Student: The target is the PTS EIIA type-2 domain-containing protein from Lactobacillaceae, and the binder is a 64-residue minibinder.
Target sequence: MKIKLVKLNNISNYEQWLQQTISSLDLSSGLSTNLLNLLHERDALGSVQISEHVIMPHIVTHEITESIVIVSQLNKPVSYFTSNGINIAIYIFSCPDDSSIISLVNCLVDEKIISSLQDPTLSSKELEKLFNLSVGEKDAF
Starting binder sequence: NIAEEFYKYFERRFAKVGGSSDEFEELFEIFFDSFEDIDEDRAEIYEQLFDFLFEVIKARKENQ

Modelled complex:
Amino acid sequence: MKIKLVKLNNISNYEQWLQQTISSLDLSSGLSTNLLNLLHERDALGSVQISEHVIMPHIVTHEITESIVIVSQLNKPVSYFTSNGINIAIYIFSCPDDSSIISLVNCLVDEKIISSLQDPTLSSKELEKLFNLSVGEKDAF
Amino acid sequence: NIAEEFYKYFERRFAKVGGSSDEFEELFEIFFDSFEDIDEDRAEIYEQLFDFLFEVIKARKENQ
């Protein structure tokens, strides 16, 4: 599982936020387009909001060989569906065979984790520690 | 772990019910009613996380 932290400024709307977050992944243009399409299809089914300021866009696809989690933070909130205060997005792109998905979900049910992900001073190292990425990798200290 | 209990619960029952989305929603409500510790203020996060887990289960079963 790959974990990435993205911090963006000067974002005006959700679509711009989505596209700039995906472009940061350094993926092929074909894969980036396919992930964007799948996320738009998920948005057509309804909101992915999990708390007052946090959304969790999620998809499952066979087009990736390693799952990707992206925490994307905005310096100013944007509108999302009926909410005006969204500034944290937790993207989950899962390959179906990833054995760490259960551990990821158990981590995200913890409200201390969700609160830590909203901290504007969060570092990439702290993010990786929060998710405890493997059996061979204990703490990041 | 609630996520492990969810996965075990639906993995077995998904095979029996053929993966119908209507049947999943009924079983999902029964599953959550069985947990006394679920905070109503956190229902949205549980719904989204377990919607995601169901998509994972569905994708794994389609490959078998």
């Amino acid at each position: 599982m790959k974990i990435k932290l993205v911090k963006l400024n000067n974002i005006s709307n959700y679509e711009q936020w989505l596209q700039q977050t995906i472009s940061s992944l350094d993926l092929s243009s074909g894969l980036s387009t396919n992930l964007l399409n799948l996320l738009h299809e998920r948005d057509a089914l309804g909101s992915v909001q999990i708390s007052e300021h946090v959304i969790m866009p999620h998809i499952v696809t066979h087009e990736i060989t390693e799952s990707i989690v992206i925490v994307s933070q905005l310096n100013k909130p944007v509108s999302y569906f009926t909410s005006n205060g969204i500034n944290i997005a937790i993207y989950i792109f899962s390959c179906p065979d990833d054995s760490s998905i259960i551990s990821l979900v158990n981590c995200l049910v913890d409200e201390k984790i969700i609160s830590s992900l909203q901290d504007p001073t969060l570092s990439s190292k702290e993010l990786e520690k929060l998710f405890n990425l493997s059996v061979g990798e204990k703490d990041a200290f | 772990n609630i996520a492990e209990e969810f996965y075990k619960y639906f993995e077995r029952r998904f095979a029996k019910v053929g993966g119908s989305s209507d049947e999943f929603e009924e079983l999902f409500e029964i599953f959550f009613d069985s947990f006394e510790d679920i905070d109503e203020d956190r229902a949205e996060i549980y719904e989204q996380l377990f919607d995601f887990l169901f998509e994972v289960i569905k994708a794994r079963k389609e490959n078998q």
Every structure and every verdict on binding here is computed, not measured in an experiment. Trial 1 changes the binder's tyrosine 46 to glutamate. Tyr46 is on helix 3 and rests against the target's Val109, on a target helix. Does the change weaken predicted binding?

Tutor: Yes, it does, and by a large margin in the predictions. The model no longer settles on a reliable placement for the binder, so no new contacts can be read. A likely reason is that a charged side chain suits greasy Val109 poorly. The baseline stays as it was.

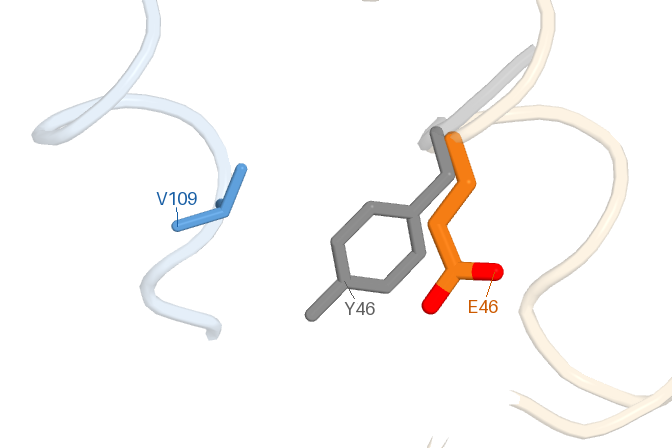
Tyrosine 46 to glutamate, old side chain gray and new one orange, with the target's Val109 in blue. Here and below, any dashes link polar atoms that lie close in one sampled model; the description keeps to bonds found in a majority of the models.

Student: Trial 2 changes the same residue, tyrosine 46 to isoleucine, so the side chain facing Val109 is greasy but not aromatic. Compared with the baseline, is predicted binding improved?

Tutor: No, predicted binding declines, though less severely than with glutamate. Ile46 makes no lasting contact with the target. Elsewhere, binder Ile2 reaches Val109 and Asn63 meets His62, while Glu44, Ile45 and Gln48 lose contacts with Ile50, Ile114 and Val48 respectively. Perhaps isoleucine is too small to replace the broad aromatic ring. The baseline keeps Tyr46.

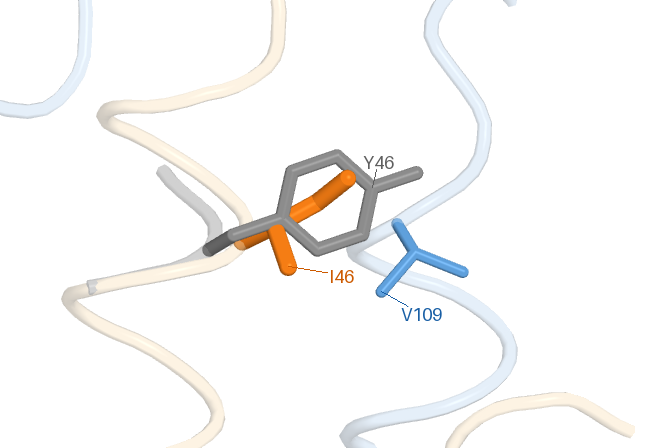
Tyrosine 46 to isoleucine, shown with the target's Val109.

Student: Trial 3 changes glutamine 48 to isoleucine. Gln48, on helix 3, hydrogen-bonds to the target's Arg42 and to the backbone of its Ser47, and also lies against Val48 and Ile50. Does the change leave predicted binding unchanged?

Tutor: Yes, it is predicted to be about level. Ile48 keeps Val48 and Ile50 but gives up both hydrogen bonds, and binder Asp51 loses its salt bridge with the target's Arg42. Binder Phe52 gains Met56, and Ile2 gains Val109. The retained greasy contact may make up for the lost polar ones. The baseline does not change.

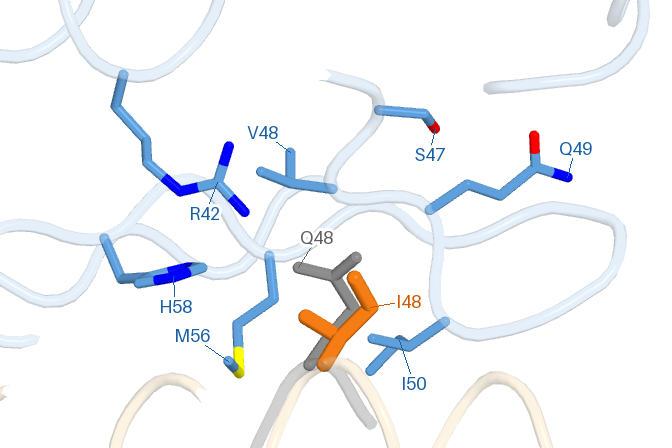
Glutamine 48 to isoleucine, near the target's Arg42, Ser47, Val48, Ile50 and His58.

Student: Trial 4 changes alanine 59 to glutamate. Ala59 is further along helix 3, against Pro96 in a target loop. Is this a predicted gain or a loss?

Tutor: Seemingly neither; the prediction is a wash. Glu59 still touches Pro96, adds Val60 and hydrogen-bonds to the target's His62, which binder Asn63 now also touches. The contacts alone don't explain why these additions bring no gain. The baseline keeps Ala59.

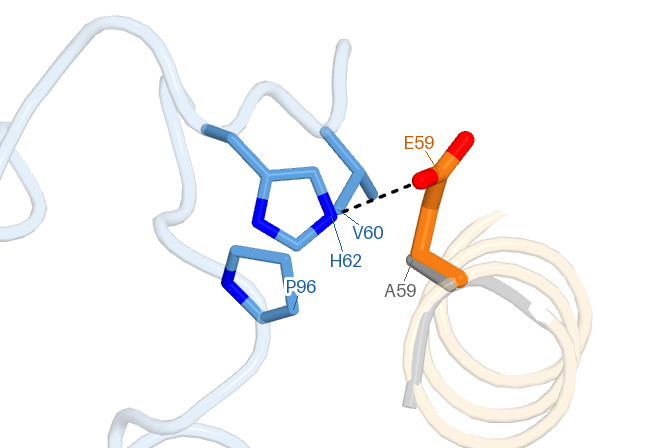
Alanine 59 to glutamate, with the target's Val60, His62 and Pro96.

Student: Trial 5 changes leucine 53 to methionine. Leu53 sits on helix 3 against the target's Val105. Does this weaken predicted binding?

Tutor: No, predicted binding looks unaffected. Met53 keeps the contact with Val105, while Ile2 picks up Val109 and Gln48 picks up His58. Both side chains are greasy and similar in size, which probably explains the tie. The baseline keeps Leu53.

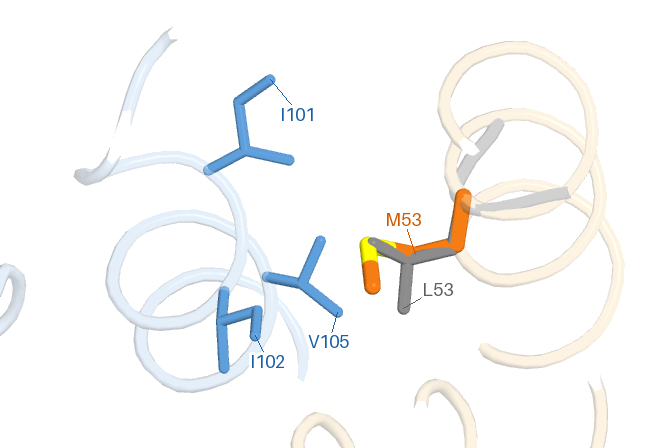
Leucine 53 to methionine, with the target's Ile101, Ile102 and Val105.

Student: Trial 6 changes the binder's arginine 42 to glutamine. This Arg42 is in the loop before helix 3, where its side chain hydrogen-bonds to the backbone of the target's Val109 and lies along Glu111. Is predicted binding better than the baseline's?

Tutor: No, it is predicted to be on a par. Gln42 makes only slight contact with Val109 and Glu111. Binder Phe50 now reaches Val109, though Ile45 loses Ile114. That new greasy contact may offset what position 42 gives up. The baseline keeps Arg42.

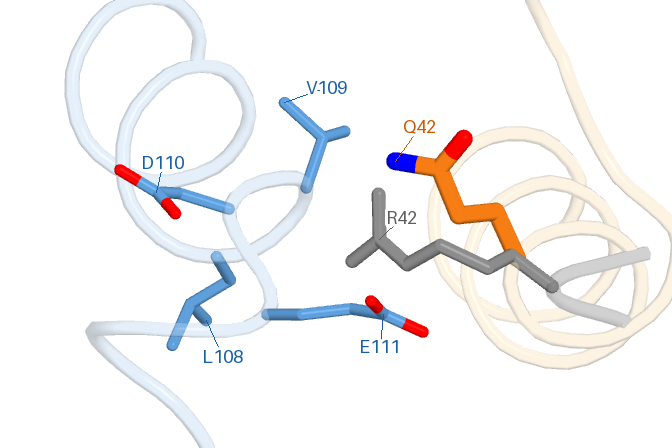
Binder arginine 42 to glutamine, with the target's Val109 and Glu111.

Student: Trial 7 returns to position 48, changing glutamine to methionine. The baseline Gln48 still has its hydrogen bonds to target Arg42 and the Ser47 backbone, plus its contacts with Val48 and Ile50. Does predicted binding stay unchanged?

Tutor: Yes, roughly unchanged in the predictions. Met48 covers Val48, Ile50 and His58 without the hydrogen bonds. Binder Asp51 loses its links to target Arg42 and His58, and Glu44 loses Ile50, while Phe50 gains Val109. As with isoleucine, greasy contact seems able to stand in for polar contact here. The baseline keeps Gln48.

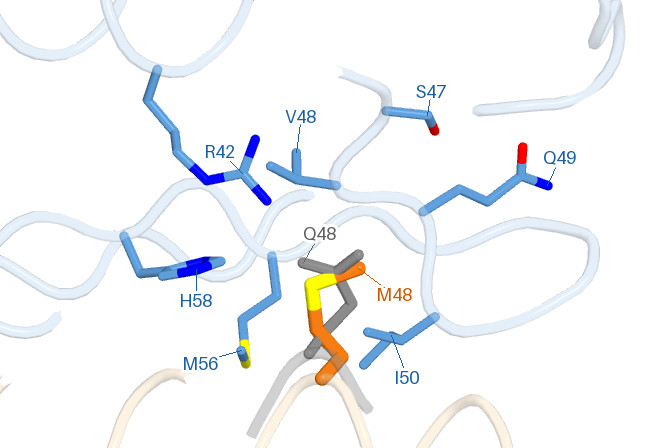
Glutamine 48 to methionine, near the target's Arg42, Ser47, Val48, Ile50 and His58.

Student: Trial 8 changes asparagine 1 to glutamine. Asn1 is in the loose start of the chain and only grazes the target's Asn106. Would the model call this a gain or a loss?

Tutor: Seemingly neither; predicted binding is level. The backbone of Gln1, not its side chain, now hydrogen-bonds to Asn106, while Ala3 stops resting against that same residue. One contact may simply be replacing another. The baseline keeps Asn1.

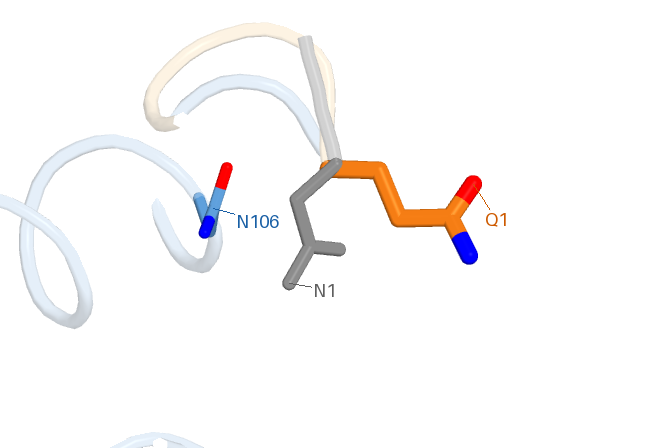
Asparagine 1 to glutamine, with the target's Asn106.

Student: Trial 9 changes binder arginine 42 to lysine, which keeps the positive charge. The arginine bonds to the Val109 backbone and lies along Glu111. Does the change weaken predicted binding?

Tutor: No, there is no clear predicted effect. Lys42 stays against Glu111 but loses the hydrogen bond to Val109, and Gln48 gains His58. Since uncharged glutamine also came out level, this position appears tolerant. The baseline is unchanged.

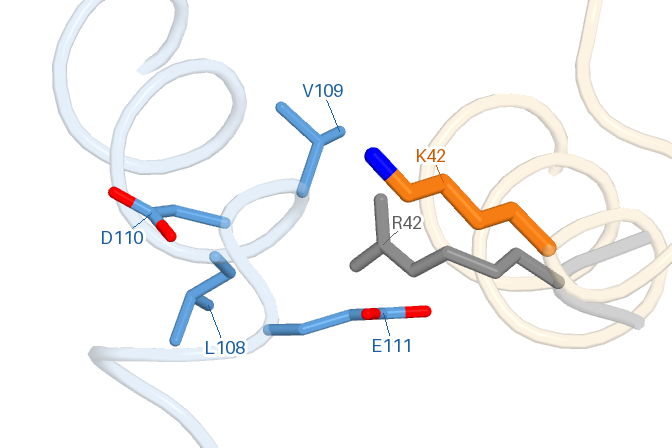
Binder arginine 42 to lysine, with the target's Val109 and Glu111.

Student: Trial 10 changes valine 56 to threonine. Val56, on helix 3, has only light contact with the target's Val60, Ser94, Pro96 and Ile101. Has predicted binding improved on the baseline?

Tutor: No, it is predicted to be on a par. Thr56 has the same light contacts. Elsewhere, Gln48 gains His58 and Glu55 gains Val60, while Ala3 no longer rests against Asn106. Threonine is close to valine in size, so a small effect is plausible. The baseline keeps Val56.

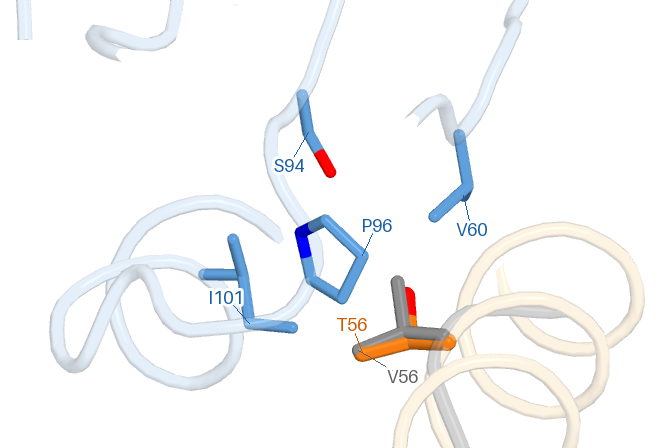
Valine 56 to threonine, with the target's Val60, Ser94, Pro96 and Ile101.

Student: Trial 11 changes tyrosine 7 to isoleucine. Tyr7 is on helix 1, against Ile102 on a target helix. Does predicted binding stay the same?

Tutor: Yes, about the same by prediction. Ile7 keeps Ile102, although the backbone of Ala3 loses its hydrogen bond to Asn106. A greasy side chain of either shape seems enough to meet Ile102 here. The baseline keeps Tyr7.

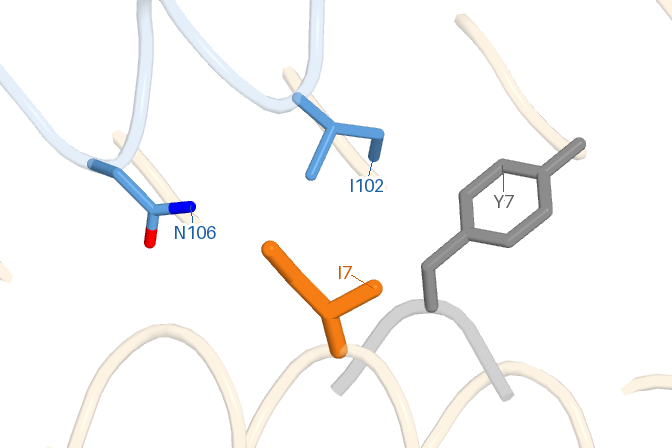
Tyrosine 7 to isoleucine, with the target's Ile102 and Asn106.

Student: Trial 12 changes phenylalanine 52 to leucine. Phe52, on helix 3, touches the target's His58, Val60, Ile92, Ser94, Ile101 and Val105. Is that a predicted gain or a loss?

Tutor: Seemingly neither; the model rates the two about equal. Leu52 holds on to His58, Ile92 and Ile101 but drops Val60, Ser94 and Val105, and Gln48 gains His58. Leucine is smaller but still greasy, which may be enough. The baseline keeps Phe52.

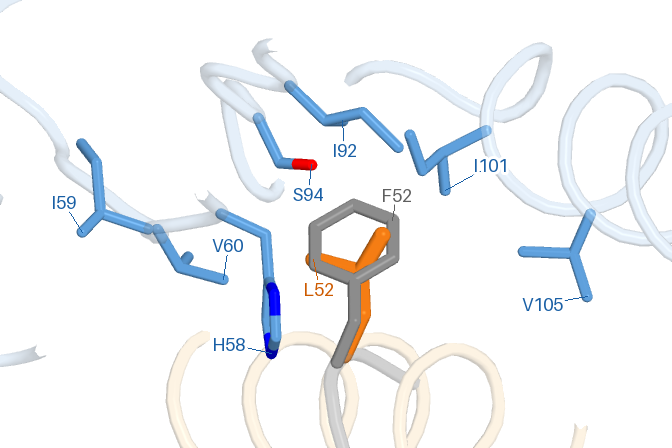
Phenylalanine 52 to leucine, with the target's His58, Val60, Ile92, Ser94, Ile101 and Val105.

Student: Trial 13 changes glutamate 4 to tyrosine. Glu4 is on helix 1, beside the target's Ile102. Does this weaken predicted binding?

Tutor: No, it is predicted to strengthen it, by a large margin. Yet Tyr4 itself has no lasting contact with the target. Instead, helix 2 comes into play: Ile30 and Phe31 meet Ile102, and Leu27 meets Phe141. Ala3 loses its contacts with Val105 and Asn106. Removing a charge from beside greasy Ile102 may favor this rearrangement, but the contacts don't prove it. Tyr4 is carried forward into the new baseline.

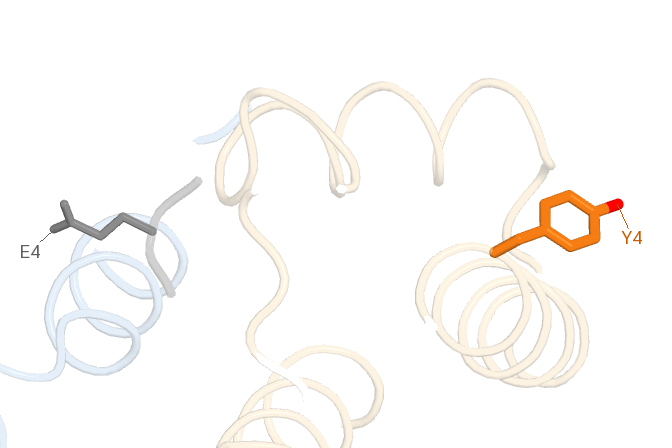
Glutamate 4 to tyrosine, with the old binder laid onto the new pose and no target residue close enough to be drawn.

Student: Trial 14 changes leucine 53 to phenylalanine. In the new baseline, Leu53 touches the target's Ile102. Is predicted binding better?

Tutor: No, it is predicted to decline. Phe53 makes no lasting contact. Ile30 loses Ile102, Phe31 loses Val105 and Ile45 loses Ile114, although binder Arg42 gains a salt bridge with Glu111. The larger ring may not fit where leucine does. The baseline keeps Leu53.

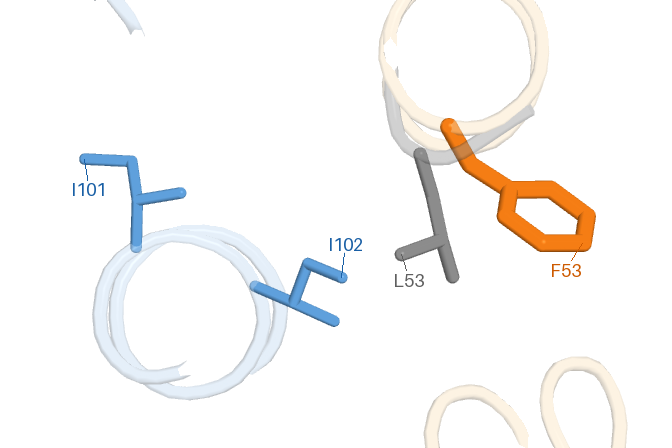
Leucine 53 to phenylalanine, with the target's Ile101 and Ile102.

Student: Trial 15 changes glutamine 48 to asparagine, a shorter side chain with the same polar group. Gln48 now touches His58 as well as Val48 and Ile50, and keeps its bonds to target Arg42 and the Ser47 backbone. Is predicted binding unchanged?

Tutor: No, it goes down by a large margin in the predictions. Asn48 hydrogen-bonds to the backbone of Gln49 and touches only Ile50. The helix 2 contacts with Ile102 and Phe141 vanish, while Ala3 and Tyr7 on helix 1 regain theirs. Asparagine is probably too short to cover this patch. The baseline keeps Gln48.

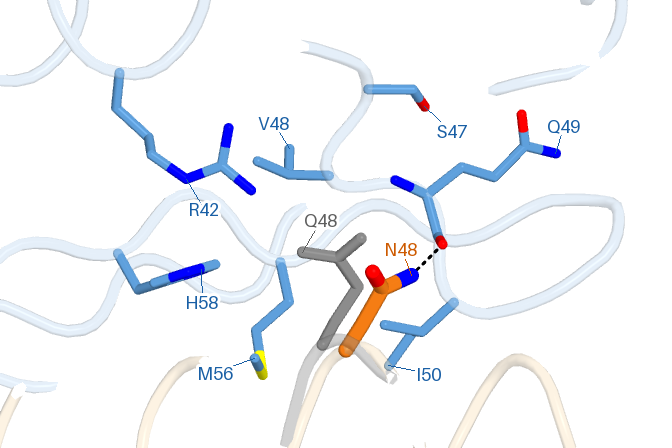
Glutamine 48 to asparagine, near the target's Arg42, Ser47, Val48, Gln49, Ile50 and His58.

Student: Trial 16 changes arginine 60 to isoleucine. Near the end of helix 3, Arg60 hydrogen-bonds to the backbone of the target's Pro96 and Asp98 and forms a salt bridge with Asp139. Is this a predicted gain or a loss?

Tutor: Seemingly a loss, and a plain one. Ile60 bonds to Pro96 only backbone to backbone, and touches Asp97 and Ser99. Ile30, Glu44 and Ile45 each lose a contact, while Phe31 gains Val109 and Phe52 gains Met56. The loss of positive charge beside acidic residues is a likely cause. The baseline keeps Arg60.

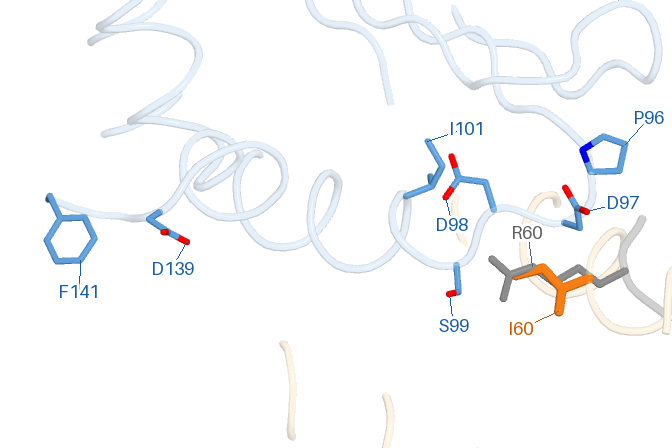
Arginine 60 to isoleucine, with the target's Pro96, Asp97, Asp98, Ser99 and Asp139.

Student: Trial 17 changes isoleucine 45 to leucine. Ile45 is on helix 3, against the target's Ile50 and Ile114. Does this weaken predicted binding?

Tutor: No, predicted binding is plainly stronger. Leu45 keeps Ile50 but loses Ile114, so the contacts don't explain the gain. The two side chains are equally greasy and differ only in shape, so a better fit is possible but unproven. Leu45 joins Tyr4 in the baseline.

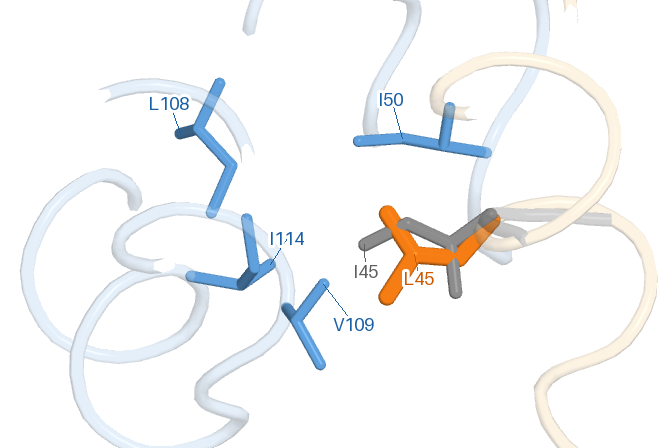
Isoleucine 45 to leucine, with the target's Ile50, Val109 and Ile114.

Student: Which design is the overall best?

Tutor: It is the last baseline, the start with tyrosine 4 and leucine 45, and it is predicted to bind far better than the start.
Final binder sequence: NIAYEFYKYFERRFAKVGGSSDEFEELFEIFFDSFEDIDEDRAELYEQLFDFLFEVIKARKENQ

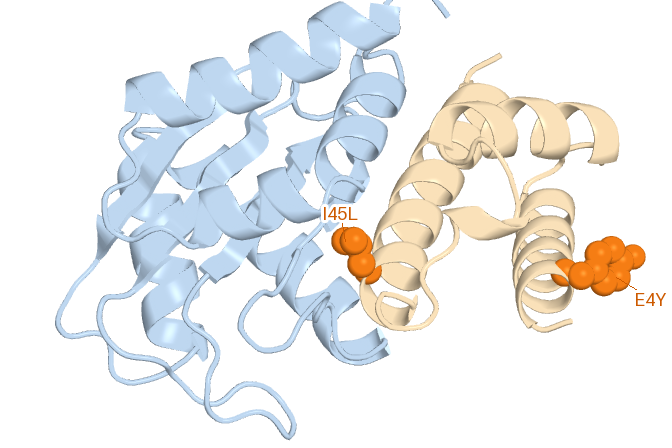
The whole final complex, target pale blue and binder pale orange, with the side chains that differ from the start as orange spheres.

Student: So what does this target want from a binder?

Tutor: The predictions favor a largely greasy helix 3 with polar side chains at its edges. Position 46 wants the aromatic tyrosine by Val109; both glutamate and isoleucine do worse. Position 52 needs a greasy side chain over His58, Ile92 and Ile101, and phenylalanine and leucine come out level. Position 53 accepts leucine or methionine, but phenylalanine seems too bulky. Position 48 needs length: glutamine, methionine and isoleucine are level, while asparagine falls far behind, though it was tried only after tyrosine 4 was in place. Position 60 favors arginine, close to acidic residues and the loop at Pro96.

At position 4, tyrosine is much preferred to glutamate, apparently through helix 2 meeting Ile102 rather than through its own contact. At position 45, leucine beats isoleucine for reasons the contacts leave open. Positions 1, 7, 42, 56 and 59 tolerate the changes tried, at least in the starting background. What to avoid, then, is a negative charge facing Val109 or Ile102, a short side chain at 48, extra bulk at 53, and the loss of the positive charge at 60.